The chemical problem at this site on the Caudoviricetes O-spanin was how to grip a helical surface on which alanines and larger hydrophobic side chains lay among glutamates, arginines and a lysine. An antibody Fv had to cover the nonpolar patches while accommodating charges of both signs. The structures and binding effects described here were computed, not measured, so however plausible, they remain predictions.

Target: MVLPPEEHKQPPLPVLPKPQPVRTETVKWQVVQVNGESLFAVTAQGYEALARNLAETIRWAKEASWQLDFYRETRQSAETQGDKK

Starting Fv: VH: EVQLVESGGGLVQPGGSLRLSCAASGFTFSNYYMHWVRQAPGKGLEWVGAIFPFSGYTNYADSVKGRFTISADTSKNTAYLQMNSLRAEDTAVYYCARGGFLPLFAGFSYWGQGTLVTVSS VL: DIQMTQSPSSLSASVGDRVTITCRASQVISLLLAWYQQKPGKAPKLLIYAADFLQSGVPSRFSGSGSGTDFTLTISSLQPEDFATYYCQQHYGYPYTFGQGTKVEIK

Folding the sequences together gives this model.
Amino acid sequence: MVLPPEEHKQPPLPVLPKPQPVRTETVKWQVVQVNGESLFAVTAQGYEALARNLAETIRWAKEASWQLDFYRETRQSAETQGDKK
Amino acid sequence: EVQLVESGGGLVQPGGSLRLSCAASGFTFSNYYMHWVRQAPGKGLEWVGAIFPFSGYTNYADSVKGRFTISADTSKNTAYLQMNSLRAEDTAVYYCARGGFLPLFAGFSYWGQGTLVTVSS
Amino acid sequence: DIQMTQSPSSLSASVGDRVTITCRASQVISLLLAWYQQKPGKAPKLLIYAADFLQSGVPSRFSGSGSGTDFTLTISSLQPEDFATYYCQQHYGYPYTFGQGTKVEIK
């Protein structure tokens, strides 16, 4: 009686939680004329709020990138292990 | 070359006043937040306050609010720390530091050498 | 106010060791954290800004990581000139605040 070939199974990938959502602060803009040119202006507080908004966007991207790297590394390990049959 | 040079430190009695200066060079002074940071002998760093020289926008630590005033003279590329109603616990080395053009780059990349303020009878 | 707590308060290590210093914020500060090195009698020197950006002129053995509330400074191979006190600082909200410092001593 011939036994069937062995099976090669890979563990299921873990499901990581999504990075916390980006929440932005409202920034009020004004249009001002300087030397005949229209400029979009903010207060100092608005400038600081823009910086916090940008920091949050970068944070989300970094956390998402870390999770993507995790999944890519896990997938590559599984494929390498499968190739070594 | 960016340089920051503090001056005006010294010995002062409790209740007295002192004005520190931070002379800046090598950058467009009005475009960068300027900060004051102090360090009591043998202690850690404490942020004192900041100014955006172009607008005069300021913020202060609670421990100094109402007693200290930060100002800037863009024609002299100089920031000032006016210290009133001084207390013994204000004894420290006072540094000025330059923040970033954007608050995201607000790491203090340039510091002066510091000036010592001693508040003692 | 946002409290910054460093750990450990001090450590001793040998040249070549990997050193890790942690900093915890009392509330979320995104990535708005800087690391400084200070040697006795000198002004602080910026090492890392925005959690993990290496300041120009800082050796690559220094690195930062983290976001939100938990941050780490790593020295991958400690050198004799790294004897110093290290501070984290948040710049998410006023008043800006520093951690209490971590003194690194070379054995």

Numbering runs sequentially along each chain. Binder residues are marked heavy or light, and unmarked residues are the target's.

The first mutant combined heavy L102F in CDR-H3 with light Y92W in CDR-L3. The leucine had rested on Y47 and hydrogen-bonded to it through the backbone, while the tyrosine lay against R52. For binding, the pair was predicted to be beneficial, and it became the running best. The phenylalanine reached L54 as well as Y47, though without the hydrogen bond, and the tryptophan spanned R52 and E56. Either larger side chain may have helped by covering more helix.

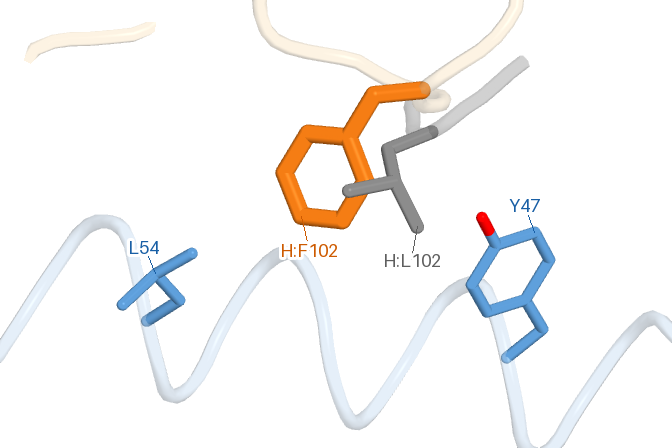
Heavy L102F beside Y47 and L54, with the old side chain gray, the new one orange and target residues blue. Dashes in these pictures mark polar contacts in a single prediction; only those that persist from model to model count as bonds in the text.

Next came heavy F102K, heavy P103F and light F53D. Heavy F102 had covered Y47 and L54, heavy P103 had leaned on Y47, and light F53, in CDR-L2, had grazed K62. This mutant likely ranked above the running best as a binder, and all three changes were carried forward. Yet neither the lysine nor the aspartate held a steady contact, and the new phenylalanine only brushed Y47. The contacts did not explain the gain.

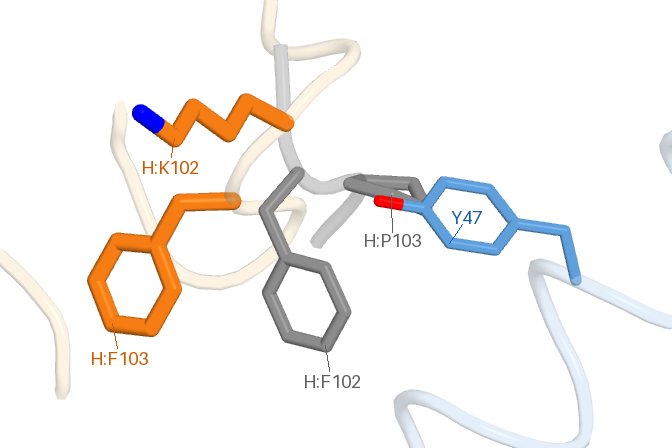
Heavy P103F and F102K near Y47, with the old binder laid onto the new pose.

Light S30N and L32V altered CDR-L1. The serine had nestled against E56, hydrogen-bonding to it and to the backbone of A55 and E56, and the leucine had covered A55. The mutant was probably a much weaker binder than the running best. Asparagine kept a bond to E56 and met R59 but lost the backbone bonds, valine scarcely reached A55, and light W92 left E56. A close fit against the helix seemed to have loosened.

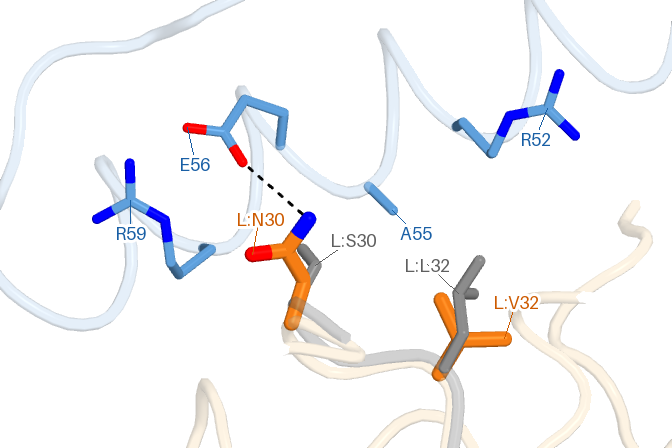
Light S30N and L32V with R52, A55, E56 and R59.

Light L32M, D52E and Y94L replaced, respectively, the leucine on A55, an aspartate salt-bridged to K62, and a CDR-L3 tyrosine that lay against E48 and hydrogen-bonded to it. The takeaway was that predicted binding deteriorated sharply. Methionine spread over A51, R52 and A55, and glutamate kept the salt bridge, but the new leucine found no lasting partner. Heavy Y33 and Y57 also lost contacts with E48, so disruption around that carboxylate probably outweighed the additions.

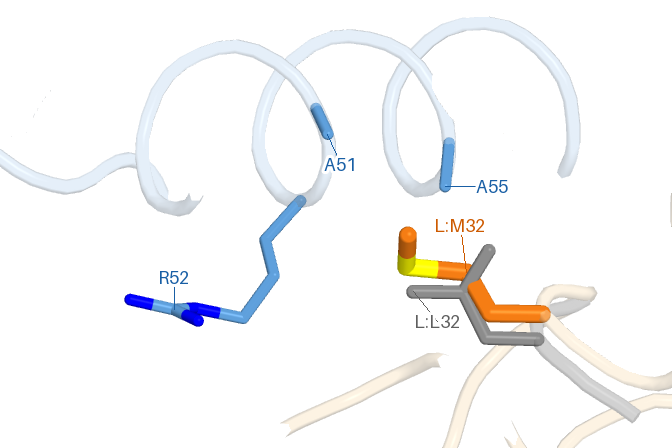
Light L32M with A51, R52 and A55.

Heavy F103I and light D52R exchanged a ring that skimmed Y47 and the aspartate paired with K62. For predicted binding, this was strongly detrimental. The complex could not be modelled with confidence, leaving no contacts to read. Placing arginine opposite a lysine was the obvious suspect, although the isoleucine could not be cleared.

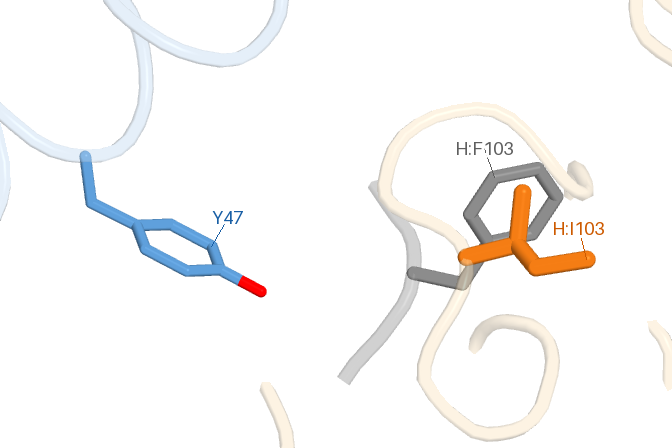
Heavy F103I near Y47.

Another mutant carried heavy F103E, heavy F105H and light L31I. Heavy F103 had been marginal at Y47, heavy F105 had lain across A51, L54, A55 and I58, and light L31 had touched I58 and R59. It likely ranked alongside the running best, which stayed in place. Glutamate remained marginal and histidine made no steady contact, but isoleucine added A55, and light D53 formed a salt bridge with K62. Those gains may have offset the lost aromatic packing.

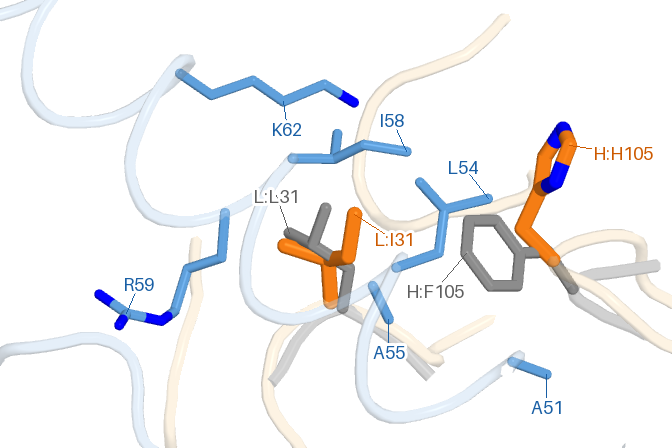
Light L31I and heavy F105H with A51, L54, A55, I58, R59 and K62.

Light W92Y and Y94R replaced the tryptophan over R52 and E56 and the tyrosine bonded to E48. Carrying both, the Fv was probably a weaker binder than the running best. The restored tyrosine held R52, adding a backbone hydrogen bond, but missed E56. Arginine formed a salt bridge with E48, yet heavy Y33 and Y57 again lost contacts there. Complementary charge apparently could not replace the tyrosine cluster, though the smaller ring at light 92 may also have cost something.

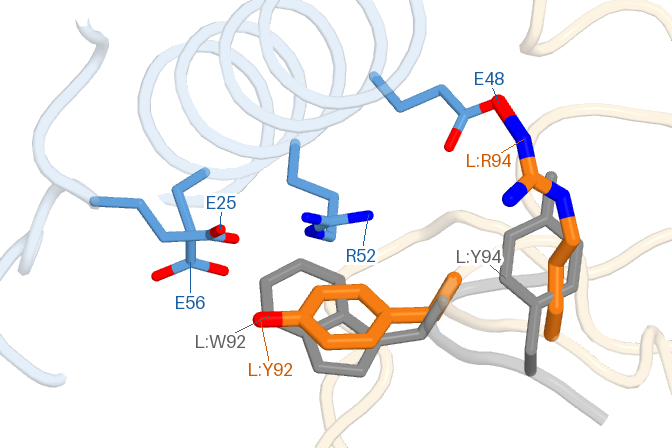
Light W92Y and Y94R with E25, E48, R52 and E56.

Heavy Y57D, in CDR-H2, and light Y94E each removed a tyrosine hydrogen-bonded to E48, the former also covering A44 and Q45. Here, computed binding deteriorated severely. The aspartate just reached A44, the glutamate held nothing steadily, and heavy Y33 let go of E48 too. Trading hydrogen-bond donors for acids beside a glutamate presumably added repulsion to the lost packing.

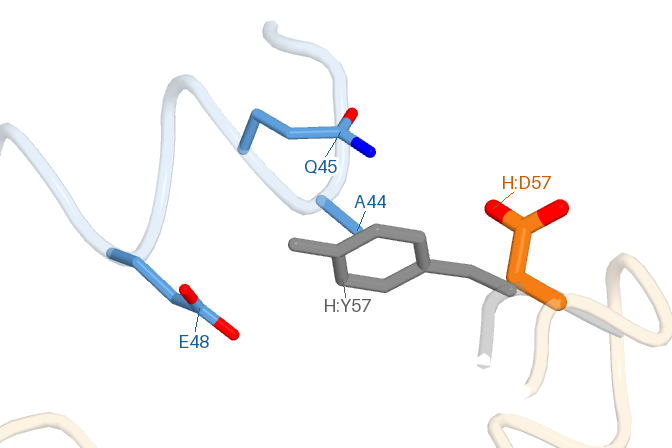
Heavy Y57D with A44, Q45 and E48.

Heavy F105H then returned with light L32K and Y94T, altering the ring over A51, L54, A55 and I58, the leucine on A55 and the tyrosine at E48. The expected effect on binding was highly detrimental, and no reliable pose emerged. Since the histidine had been tolerated in other company, suspicion fell more on putting a charge against A55 and shortening the partner of E48.

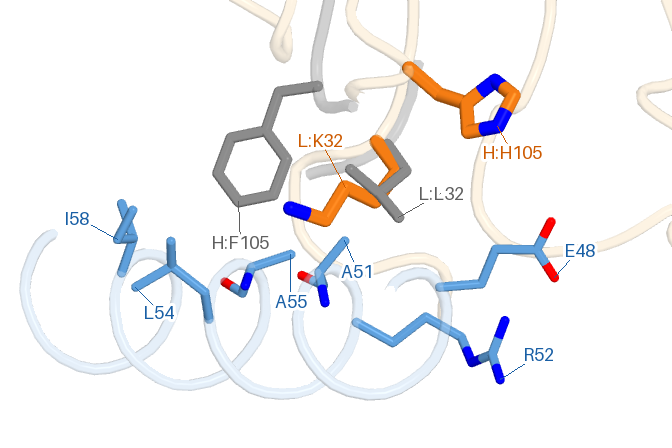
Heavy F105H and light L32K with E48, A51, R52, L54, A55 and I58, the mutant laid onto the earlier pose.

Heavy F105L was paired with light S30N, changing that same ring and the serine bonded to E56 and the helix backbone. The mutant likely ranked far below the running best. Leucine retained only A55. Asparagine again lost the backbone bonds and met R59, while light W92 again left E56. The repeated pattern implicated the asparagine, although it was never tested alone.

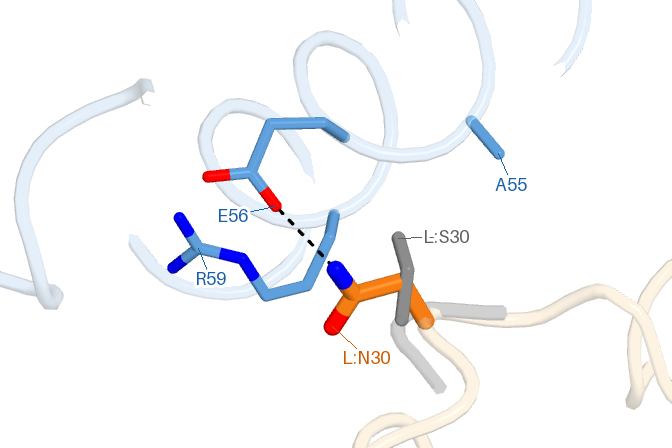
Light S30N with A55, E56 and R59.

Heavy F103L, heavy F105V and light S30Y changed the ring grazing Y47, the ring on the hydrophobic patch and the backbone-bonded serine. This was probably a far weaker binder than the running best. Its placement was too uncertain for contacts to be assigned. Tyrosine may have been too bulky for the serine's niche, and valine too short to cover the patch.

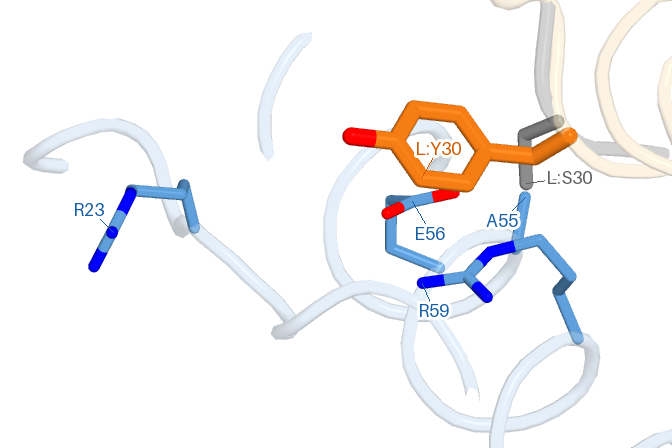
Light S30Y with R23, A55, E56 and R59, the mutant laid onto the earlier pose.

Heavy Y33E, in CDR-H1, came with light S30V and L32E. The original residues had hydrogen-bonded to E48, bonded to E56 and the nearby backbone, and covered A55, respectively. The upshot was that modelled binding fell steeply, with no trustworthy pose. Each change offered a possible cause: an acid facing E48, a lost hydroxyl, and a charge over an alanine's methyl group.

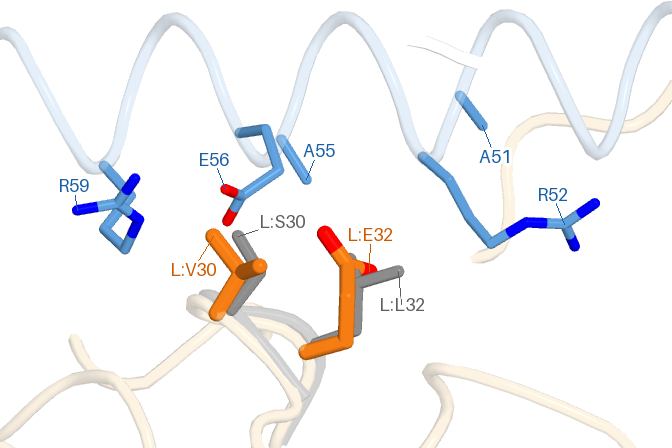
Light S30V and L32E with A51, R52, A55, E56 and R59, the mutant laid onto the earlier pose.

Light V28R and L31I, both in CDR-L1, replaced a valine with no steady contact and the leucine against I58 and R59. As far as predicted binding went, they were beneficial, and both entered the running best. Arginine reached Q20 in a target loop, despite lying near the like-charged R59. Isoleucine again added A55, and framework residue light S67 packed against E63. The broader footprint plausibly helped, but neither change could take sole credit.

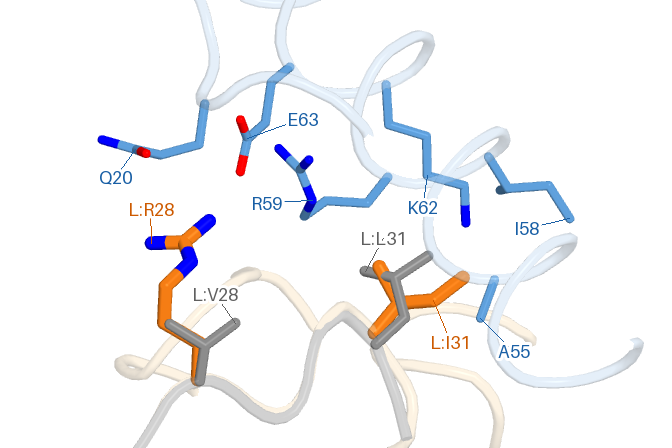
Light L31I and V28R with Q20, A55, I58, R59, K62 and E63.

Heavy F101W and light A50G altered a residue whose backbone bonded to Y47 and a CDR-L2 alanine just within reach of K62. The mutant likely ranked level with the running best and was not kept. Tryptophan made no steady contact, and glycine stayed peripheral. Heavy K102 lost a backbone bond to Y47 that it had by then acquired, while heavy Y33 gained packing there. The exchange may have balanced out.

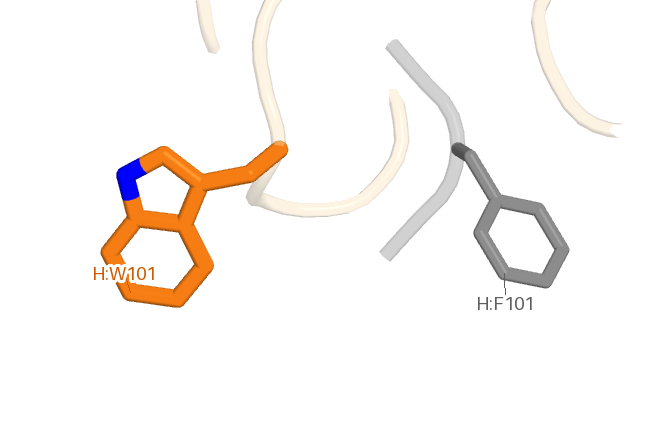
Heavy F101W, with the old binder laid onto the new pose and no target residue close enough to draw.

Light R28K and D52S replaced the arginine on Q20 and the aspartate salt-bridged to K62. With these, the Fv was probably a much weaker binder than the running best, and no dependable pose was found. Losing the salt bridge seemed the likelier cause, since lysine preserved the arginine's charge, but the two effects were not separated.

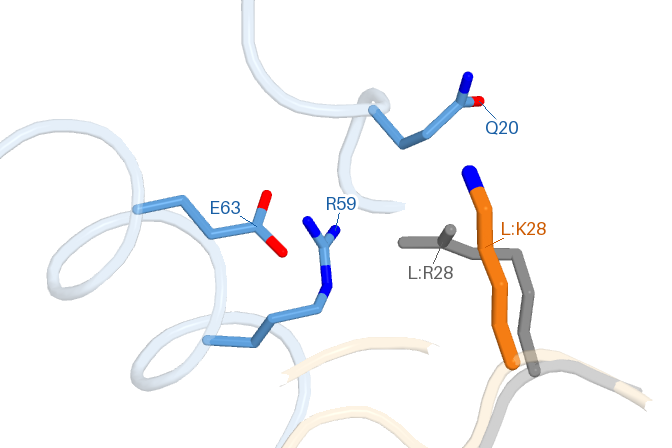
Light R28K with Q20, R59 and E63, the mutant laid onto the earlier pose.

The best design overall therefore carried heavy L102K and P103F with light V28R, L31I, F53D and Y92W. It was predicted to bind far better than the start, with moderate confidence in its interface.

Final Fv: VH: EVQLVESGGGLVQPGGSLRLSCAASGFTFSNYYMHWVRQAPGKGLEWVGAIFPFSGYTNYADSVKGRFTISADTSKNTAYLQMNSLRAEDTAVYYCARGGFKFLFAGFSYWGQGTLVTVSS VL: DIQMTQSPSSLSASVGDRVTITCRASQRISILLAWYQQKPGKAPKLLIYAADDLQSGVPSRFSGSGSGTDFTLTISSLQPEDFATYYCQQHWGYPYTFGQGTKVEIK

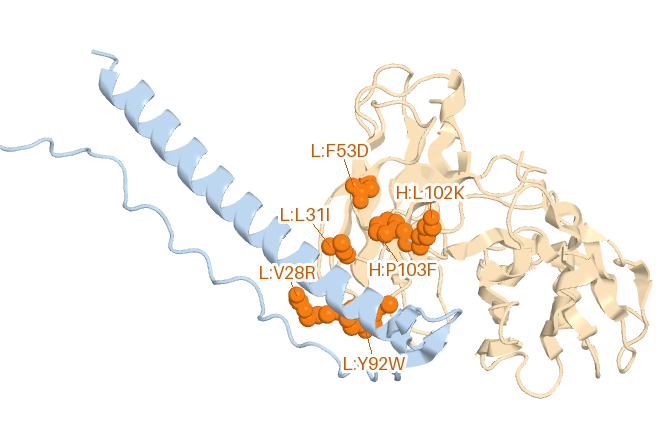
The final complex, with the target pale blue, the binder pale orange and side chains differing from the start as orange spheres.

Bearing in mind that changes always came in groups, the predictions favored tyrosines at heavy 33, heavy 57 and light 94 around E48, a small hydroxyl at light 30 against E56 and the helix backbone, and an acid at light 52 opposite K62. Over the patch from A51 to I58 they favored hydrophobic cover from heavy L104 and F105 and light I31 and L32, although heavy F105 was replaceable in one combination. Light W92 across R52 and E56 and light R28 at Q20 extended the interface, while heavy 101 to 103, near Y47, accepted more varied side chains. The things to avoid were acids facing E48, charges over A55, larger residues at light 30, and giving up the salt bridge to K62.